# Tuning a minibinder against a Sphingomonadaceae heme-binding protein

The target is a heme-binding protein from Sphingomonadaceae.

Target sequence: MAVDRDAETMFSPSAKLAARLVLAAVEHGASIGVFVAASVCDTTGRPVAALMHPKAPTECAAIARDKAAVSAGFRTSTDNLFEEIAGNEALKIGLATRRGFALFGGGSPITLAGDIIGGLGVSGGSEEQDTECLQFALKTTEFIGKSPVL

Starting binder sequence: SVSLGAYVVAEVNSEDGAIAFFEVLQEALQKIKAEGDFTEEEEEILRGYEDYKDRIYEKIESLEDLQEVARDMARFLFEIEEVRRRR

Predicted complex (target, then binder):
């Protein structure tokens, strides 16, 4: 099994990158008077790192996790996903009733060198504030190099 | 003292991941320490963190312990940041 033709290499955010992202999002929120939770997941929606400000509403940790997973899985931001389904009431209702399905702003894929490697979700403020924290974290966190391709 | 919410989430899936998270939180606290010019309240928080840091290896026996340490470090960070923001 030295050459694995029946398997693929998948890239995930390192724990260090994920920790930097959630910290940057939470700290930015606090700096603008908003207390949020942030979560990073891999491309399968599995959590890598999460952080919640002690003043954030309790449910925000789960919502941030859901936003991260949805954005990674659908490969688009959560507000863009909502816009893509806006004209289909049955689909909006069906998806909105699923556990763990967040359809409003504050989730985005994490991209490294053109590839989606996971998702980042933020919850605790308005959709605009959550998106601001999310975008701040993505813009200000330095992404260090690609892993060697095998 | 500041009445913070009782609940901080700081989670990772592995011991190596938890160590990486500690490093990120520690870097953030060290940046604050390097700024200097602390009030008595800030000095008290920083002393609490240093005392806690000196003891953390005695408490760690499991992944859950590492996660608890990460939550405690995050609490120190948020507490000092809030006090500094009020200045």

Every structure and effect on binding described here is a computed estimate, presumably sensible but never measured.

## The opening loop and helix 3

What is the expected affinity change for the Y7E variant?

None to speak of, so the starting design remains the baseline. Binder Tyr7, in the loop before strand 1, rests against target Met52, whereas glutamate only grazes it. Giving up the aromatic ring has little effect, which suggests that this contact contributes little.

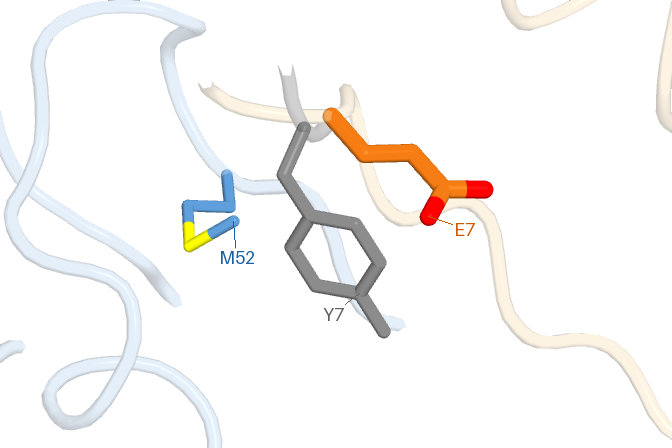
Y7E beside target Met52, with the old side chain in gray, the new one in orange and the target residue in blue. The close-ups each come from a single predicted structure, whose polar contacts are dashed; a bond that most other predictions lack is treated as absent in the text.

What does V8L do to the interaction with the target?

It is predicted to loosen it, and valine stays. Binder Val8, in the same loop, lies against target Pro54. Leucine loses that contact and only brushes target Ala50, although binder Phe78 gains a contact with target Leu23. Both side chains are hydrophobic, so the shorter valine probably just fits better beside the proline ring.

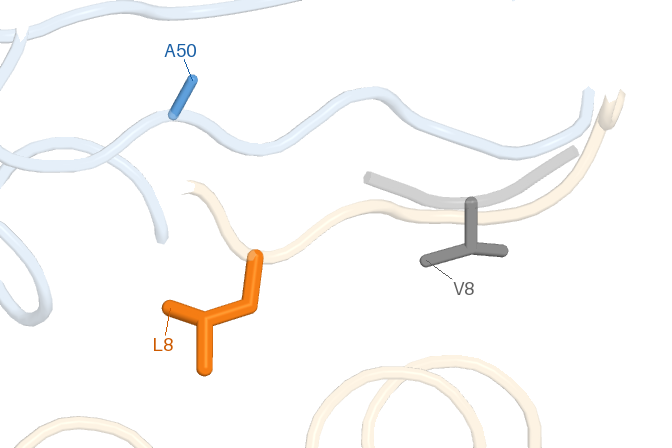
V8L with target Ala50, the old binder superimposed on the new pose.

In which direction does affinity for the target move with L77F?

Downward in the prediction, so the mutation is dropped. Binder Leu77, in helix 3, sits against target Leu23. Phenylalanine keeps that contact and also reaches target Glu27, but binder Glu81 stops packing against that glutamate, and binder Phe21 loses target Ala50. The larger, rigid ring may disturb the surrounding fit.

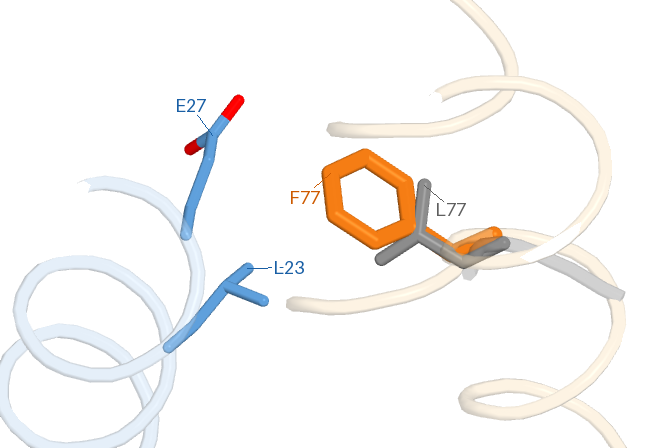
L77F with target Leu23 and Glu27.

Would the L4A variant bind the target more weakly than the baseline, or more strongly?

Probably neither: the two are modelled as roughly equal, and the baseline stands. Binder Leu4, in the opening loop, only skims target Pro54, and alanine has no lasting contact with the target. Shortening this side chain appears to remove little of value.

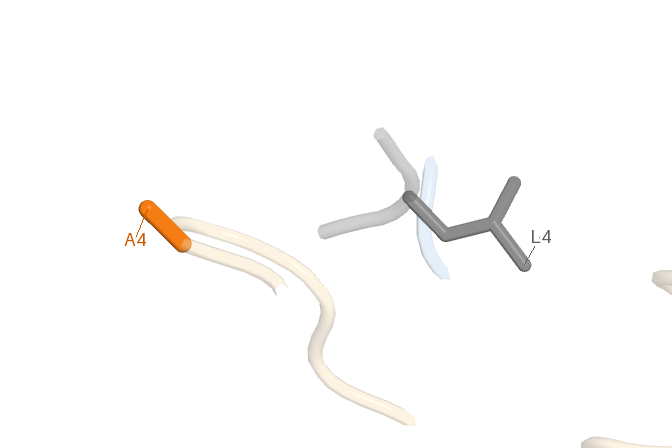
L4A, with the old binder superimposed on the new pose and no target residue near enough to draw.

## Helix 1 and strand 1

For binding to the target, is the A20W variant an upgrade or a downgrade?

A large predicted downgrade, so alanine stays. Binder Ala20, in helix 1, nestles against Ala15 and Lys16 of a target helix. Tryptophan retains only Lys16, while binder Val24 picks up target Leu23. Those modest changes hardly explain so large a drop. A plausible reading is that the helices approach too closely here to accommodate a bulky ring system.

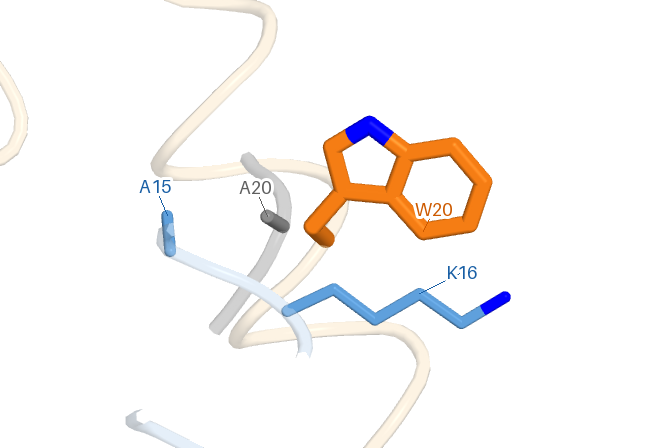
A20W with target Ala15 and Lys16.

Does the A10I variant bind the target more tightly than the baseline?

Yes, it is predicted to bind more tightly, and it becomes the new baseline. Binder Ala10 lies in strand 1 between Val9 and Glu11, whose backbones hydrogen-bond to target Met52 and Ala50. Alanine scarcely reaches target Ala50 and Leu51, whereas isoleucine packs against Leu51. Its branched, hydrophobic side chain suits a strand and probably fills space that alanine leaves open. Binder Glu27 also gains a salt bridge to target Lys16, which may contribute.

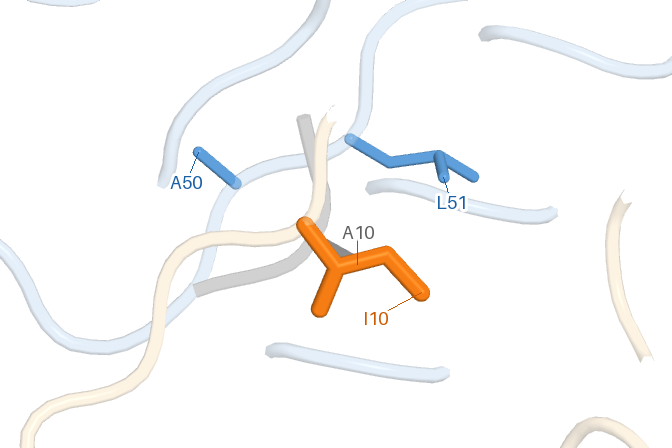
A10I with target Ala50 and Leu51.

What change in affinity is expected when E27D is added to the A10I baseline?

Hardly any, and glutamate is retained. Binder Glu27, in helix 1, forms salt bridges with target Lys16 and Arg20. The shorter aspartate keeps the negative charge but makes no persistent contact with the target. The direct bridges therefore seem dispensable, at least while the position remains acidic.

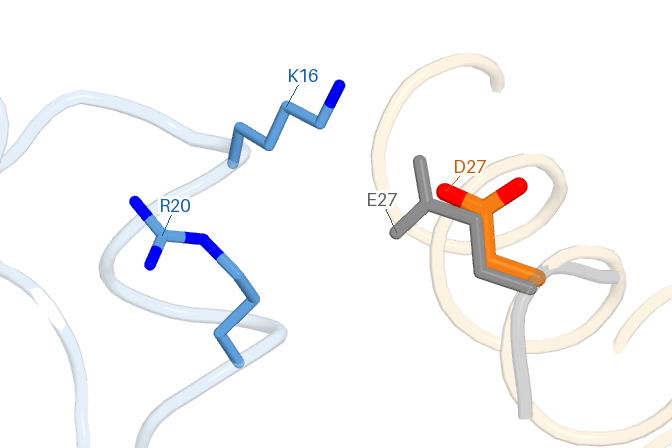
Binder mutation E27D with target Lys16 and Arg20.

How does E27M affect the interaction with the target?

It loosens the modelled interaction and is not kept. Like aspartate, methionine loses the bridges to target Lys16 and Arg20, but it also removes the charge, and binder Val24 loses its contact with target Lys16. Taken together, the two variants suggest that a negative charge near this basic patch helps even without a direct bridge.

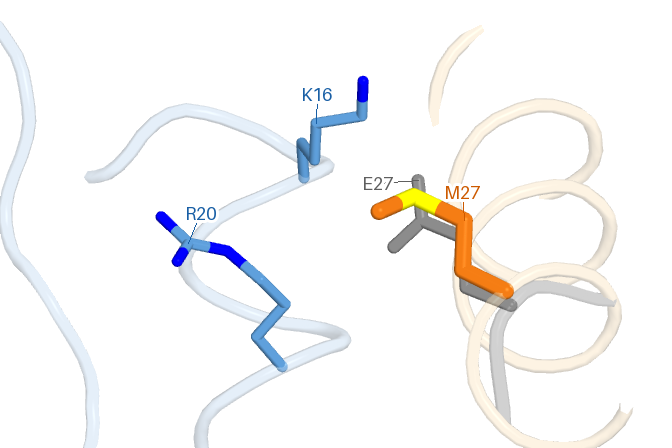
Binder mutation E27M with target Lys16 and Arg20.

## Along helix 3

Which way does affinity move when L77F is made on the A10I baseline?

Predicted affinity moves downward, and leucine stays. As before, phenylalanine adds target Glu27 to the existing contact with target Leu23. Again binder Phe21 loses target Ala50, and binder Glu81 loses its packing against target Glu27. The mutation in the strand apparently does nothing to accommodate a ring here.

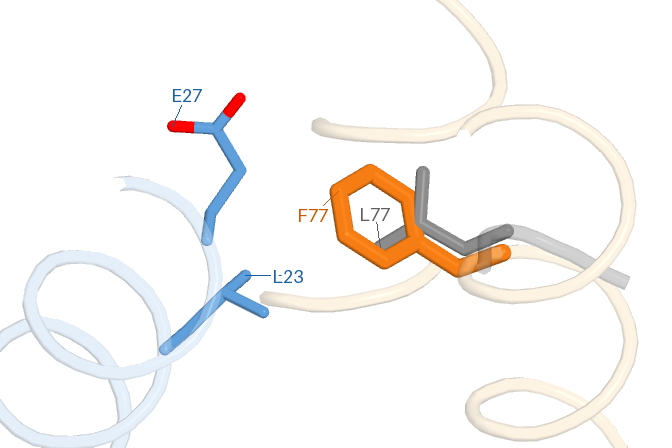
L77F in the A10I background, with target Leu23 and Glu27.

Would the E81I variant be a weaker or a stronger binder than the baseline?

Stronger, according to the prediction, making A10I/E81I the baseline. Binder Glu81, in helix 3, presses against target Glu27, putting like charges close together. Isoleucine removes that pairing and lies across target Glu27, Ala30 and Ser31. Relief of repulsion and broader packing probably both help, though this variant cannot separate them.

The effects also spread. Binder Asn13 gains packing and a backbone hydrogen bond with target Val48, and binder Arg85 reaches target Ile32. The improvement comes even though binder Phe21 loses target Ala50, binder Phe78 loses target Leu51, and binder Glu82 gives up its salt bridge to target Lys55.

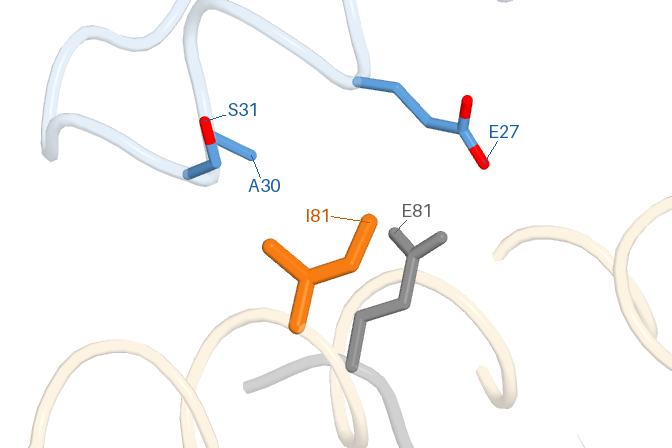
E81I with target Glu27, Ala30 and Ser31.

Is R85S an upgrade or a downgrade for binding?

A computed downgrade, so arginine remains. Binder Arg85, in helix 3, stretches over target Ser31, Ile32 and Gly33, where a helix gives way to a loop. Serine makes only glancing contact with target Ala30 and Ser31, and the restored bridge from binder Glu82 to target Lys55 does not compensate. Arginine forms no salt bridge here, so its value probably lies in its reach.

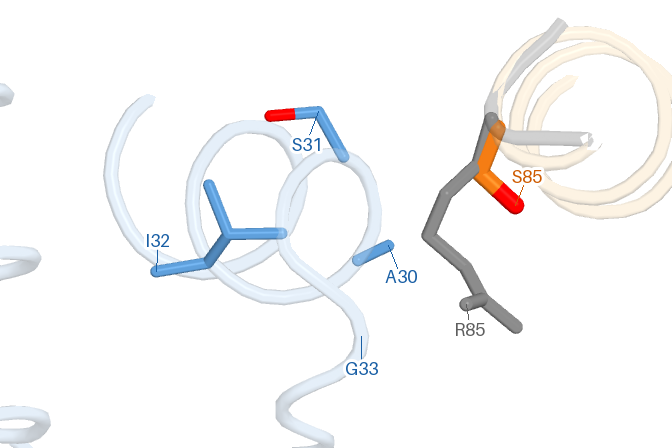
R85S with target Ala30, Ser31, Ile32 and Gly33.

## Around the end of strand 1 and across the helices

Does the N13F variant hold the target more tightly than the baseline?

No, predicted binding is essentially unchanged, and asparagine stays. Binder Asn13, in the loop after strand 1, hydrogen-bonds to the backbone of target Pro47 and Val48 and leans on Val48. Phenylalanine replaces those bonds with packing across target Pro47, Val48 and Ala49, while binder Glu11 gains packing against target Ala50. The added nonpolar contact may roughly offset the lost hydrogen bonds.

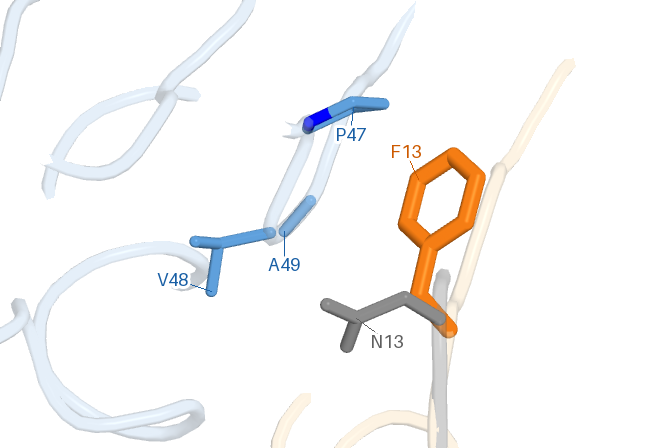
N13F with target Pro47, Val48 and Ala49.

What is the expected affinity change for K31R?

Nothing appreciable, so the baseline stands. Binder Lys31, in helix 1, has no stable partner on the target, whereas arginine forms a salt bridge with target Glu27. A new ion pair need not bring a net gain, perhaps because both charges already interact well with water.

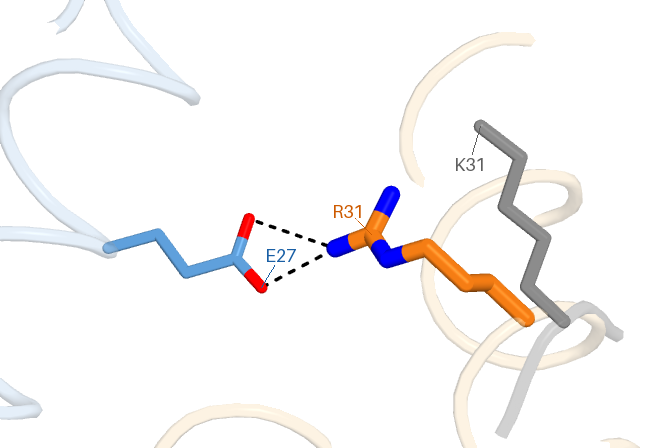
K31R with target Glu27.

What does V24Y do to the interaction?

It is predicted to loosen it, and valine is kept. Binder Val24, in helix 1, sits among target Lys16, Ala19, Arg20 and Leu23. Tyrosine keeps all but Leu23. Nearby, binder Ala20 loses target Ala15, and binder Glu23 and Glu27 lose their bridges to target Lys16. The large ring probably pushes the facing helices out of their close fit.

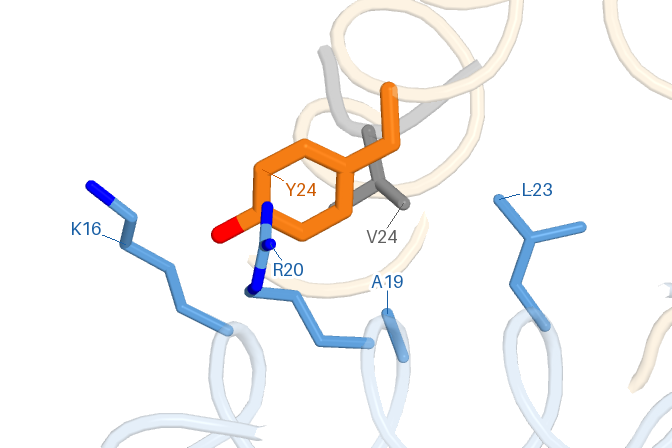
V24Y with target Lys16, Ala19, Arg20 and Leu23.

In which direction does affinity move with V12T?

In the prediction it stays about where it is, and the mutation is not adopted. Binder Val12, in strand 1, only brushes target Val48. Threonine, similar in shape but polar, lightly touches target Val48 and Ala49. Elsewhere, binder Phe21 loses target Leu51 and binder Leu77 loses target Leu23, without evident cost. So lightly engaged a position may simply tolerate a hydroxyl group.

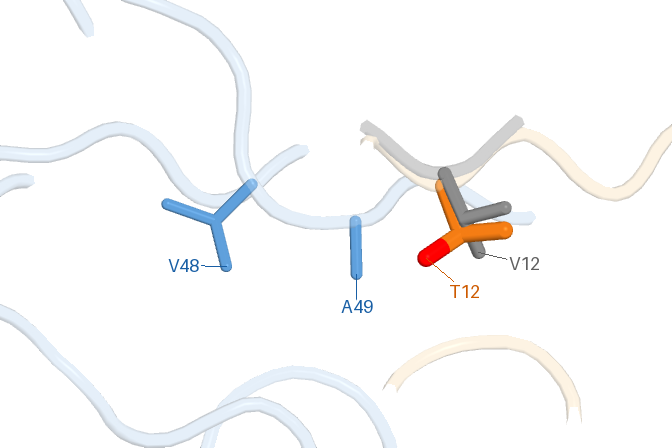
V12T with target Val48 and Ala49.

Would adding L77F to the A10I/E81I baseline make binding weaker or stronger?

Much weaker, by the prediction, and leucine again stays. Binder Leu77 now contacts both target Leu23 and Glu27, so phenylalanine adds no partner. Binder Phe78 regains target Leu51, but binder Asn13 loses its packing and backbone hydrogen bond with target Val48. In every background tested, the ring costs contacts elsewhere, suggesting that it shifts how the binder sits.

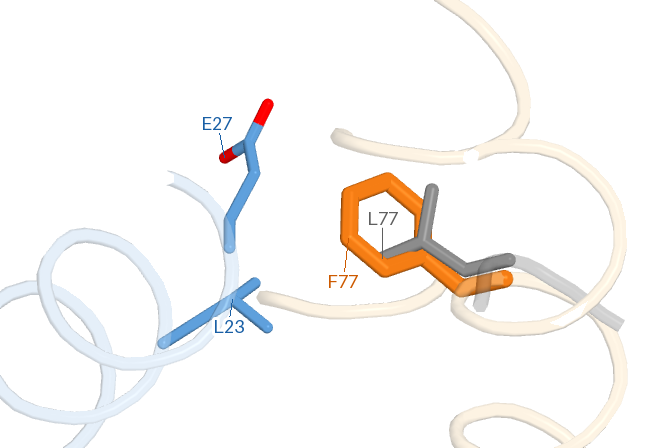
L77F in the A10I/E81I background, with target Leu23 and Glu27.

## The whole interface

The best design is A10I/E81I, which is predicted to bind far better than the starting design and has a confidently modelled interface.

Final binder sequence: SVSLGAYVVIEVNSEDGAIAFFEVLQEALQKIKAEGDFTEEEEEILRGYEDYKDRIYEKIESLEDLQEVARDMARFLFEIIEVRRRR

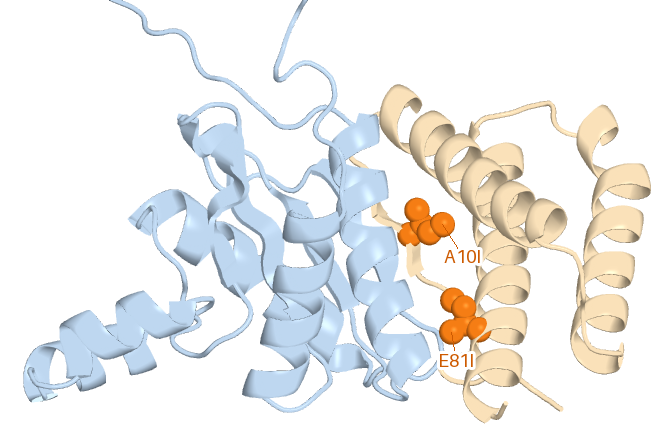
The final complex, with the target in pale blue, the binder in pale orange and the A10I/E81I side chains as orange spheres.

The predictions favor a binder that pairs with the target's strand through its backbone. Binder Val9, Glu11 and Asn13 hydrogen-bond to target Met52, Ala50 and Val48, respectively, and binder Gly5 bonds to target Pro54 in the adjoining loop. Along this stretch, the preferred side chains are a branched hydrophobic one at binder position 10, against target Leu51, and a compact valine at position 8.

On binder helix 1, they favor small Ala20 and compact Val24 against the target helix, with Phe21 and Leu25 supplying hydrophobic contact. Acidic residues at binder positions 23 and 27 face the basic patch formed by target Lys16 and Arg20, and either glutamate or aspartate serves at 27.

On binder helix 3, they favor leucine at 77, an uncharged, hydrophobic isoleucine at 81 and a long side chain such as arginine at 85. Binder Phe78 covers target Val26, His53 and Pro54, though its role, like those of binder Phe21, Glu23 and Leu25, is inferred from contacts alone.

In the binder, the predictions argue against aromatic bulk at 20, 24 and 77, leucine at 8, methionine in place of the acid at 27, a negative charge at 81 and a short serine at 85. The mutations tried at 4, 7, 12, 13 and 31 make little predicted difference, even when they add packing or a salt bridge.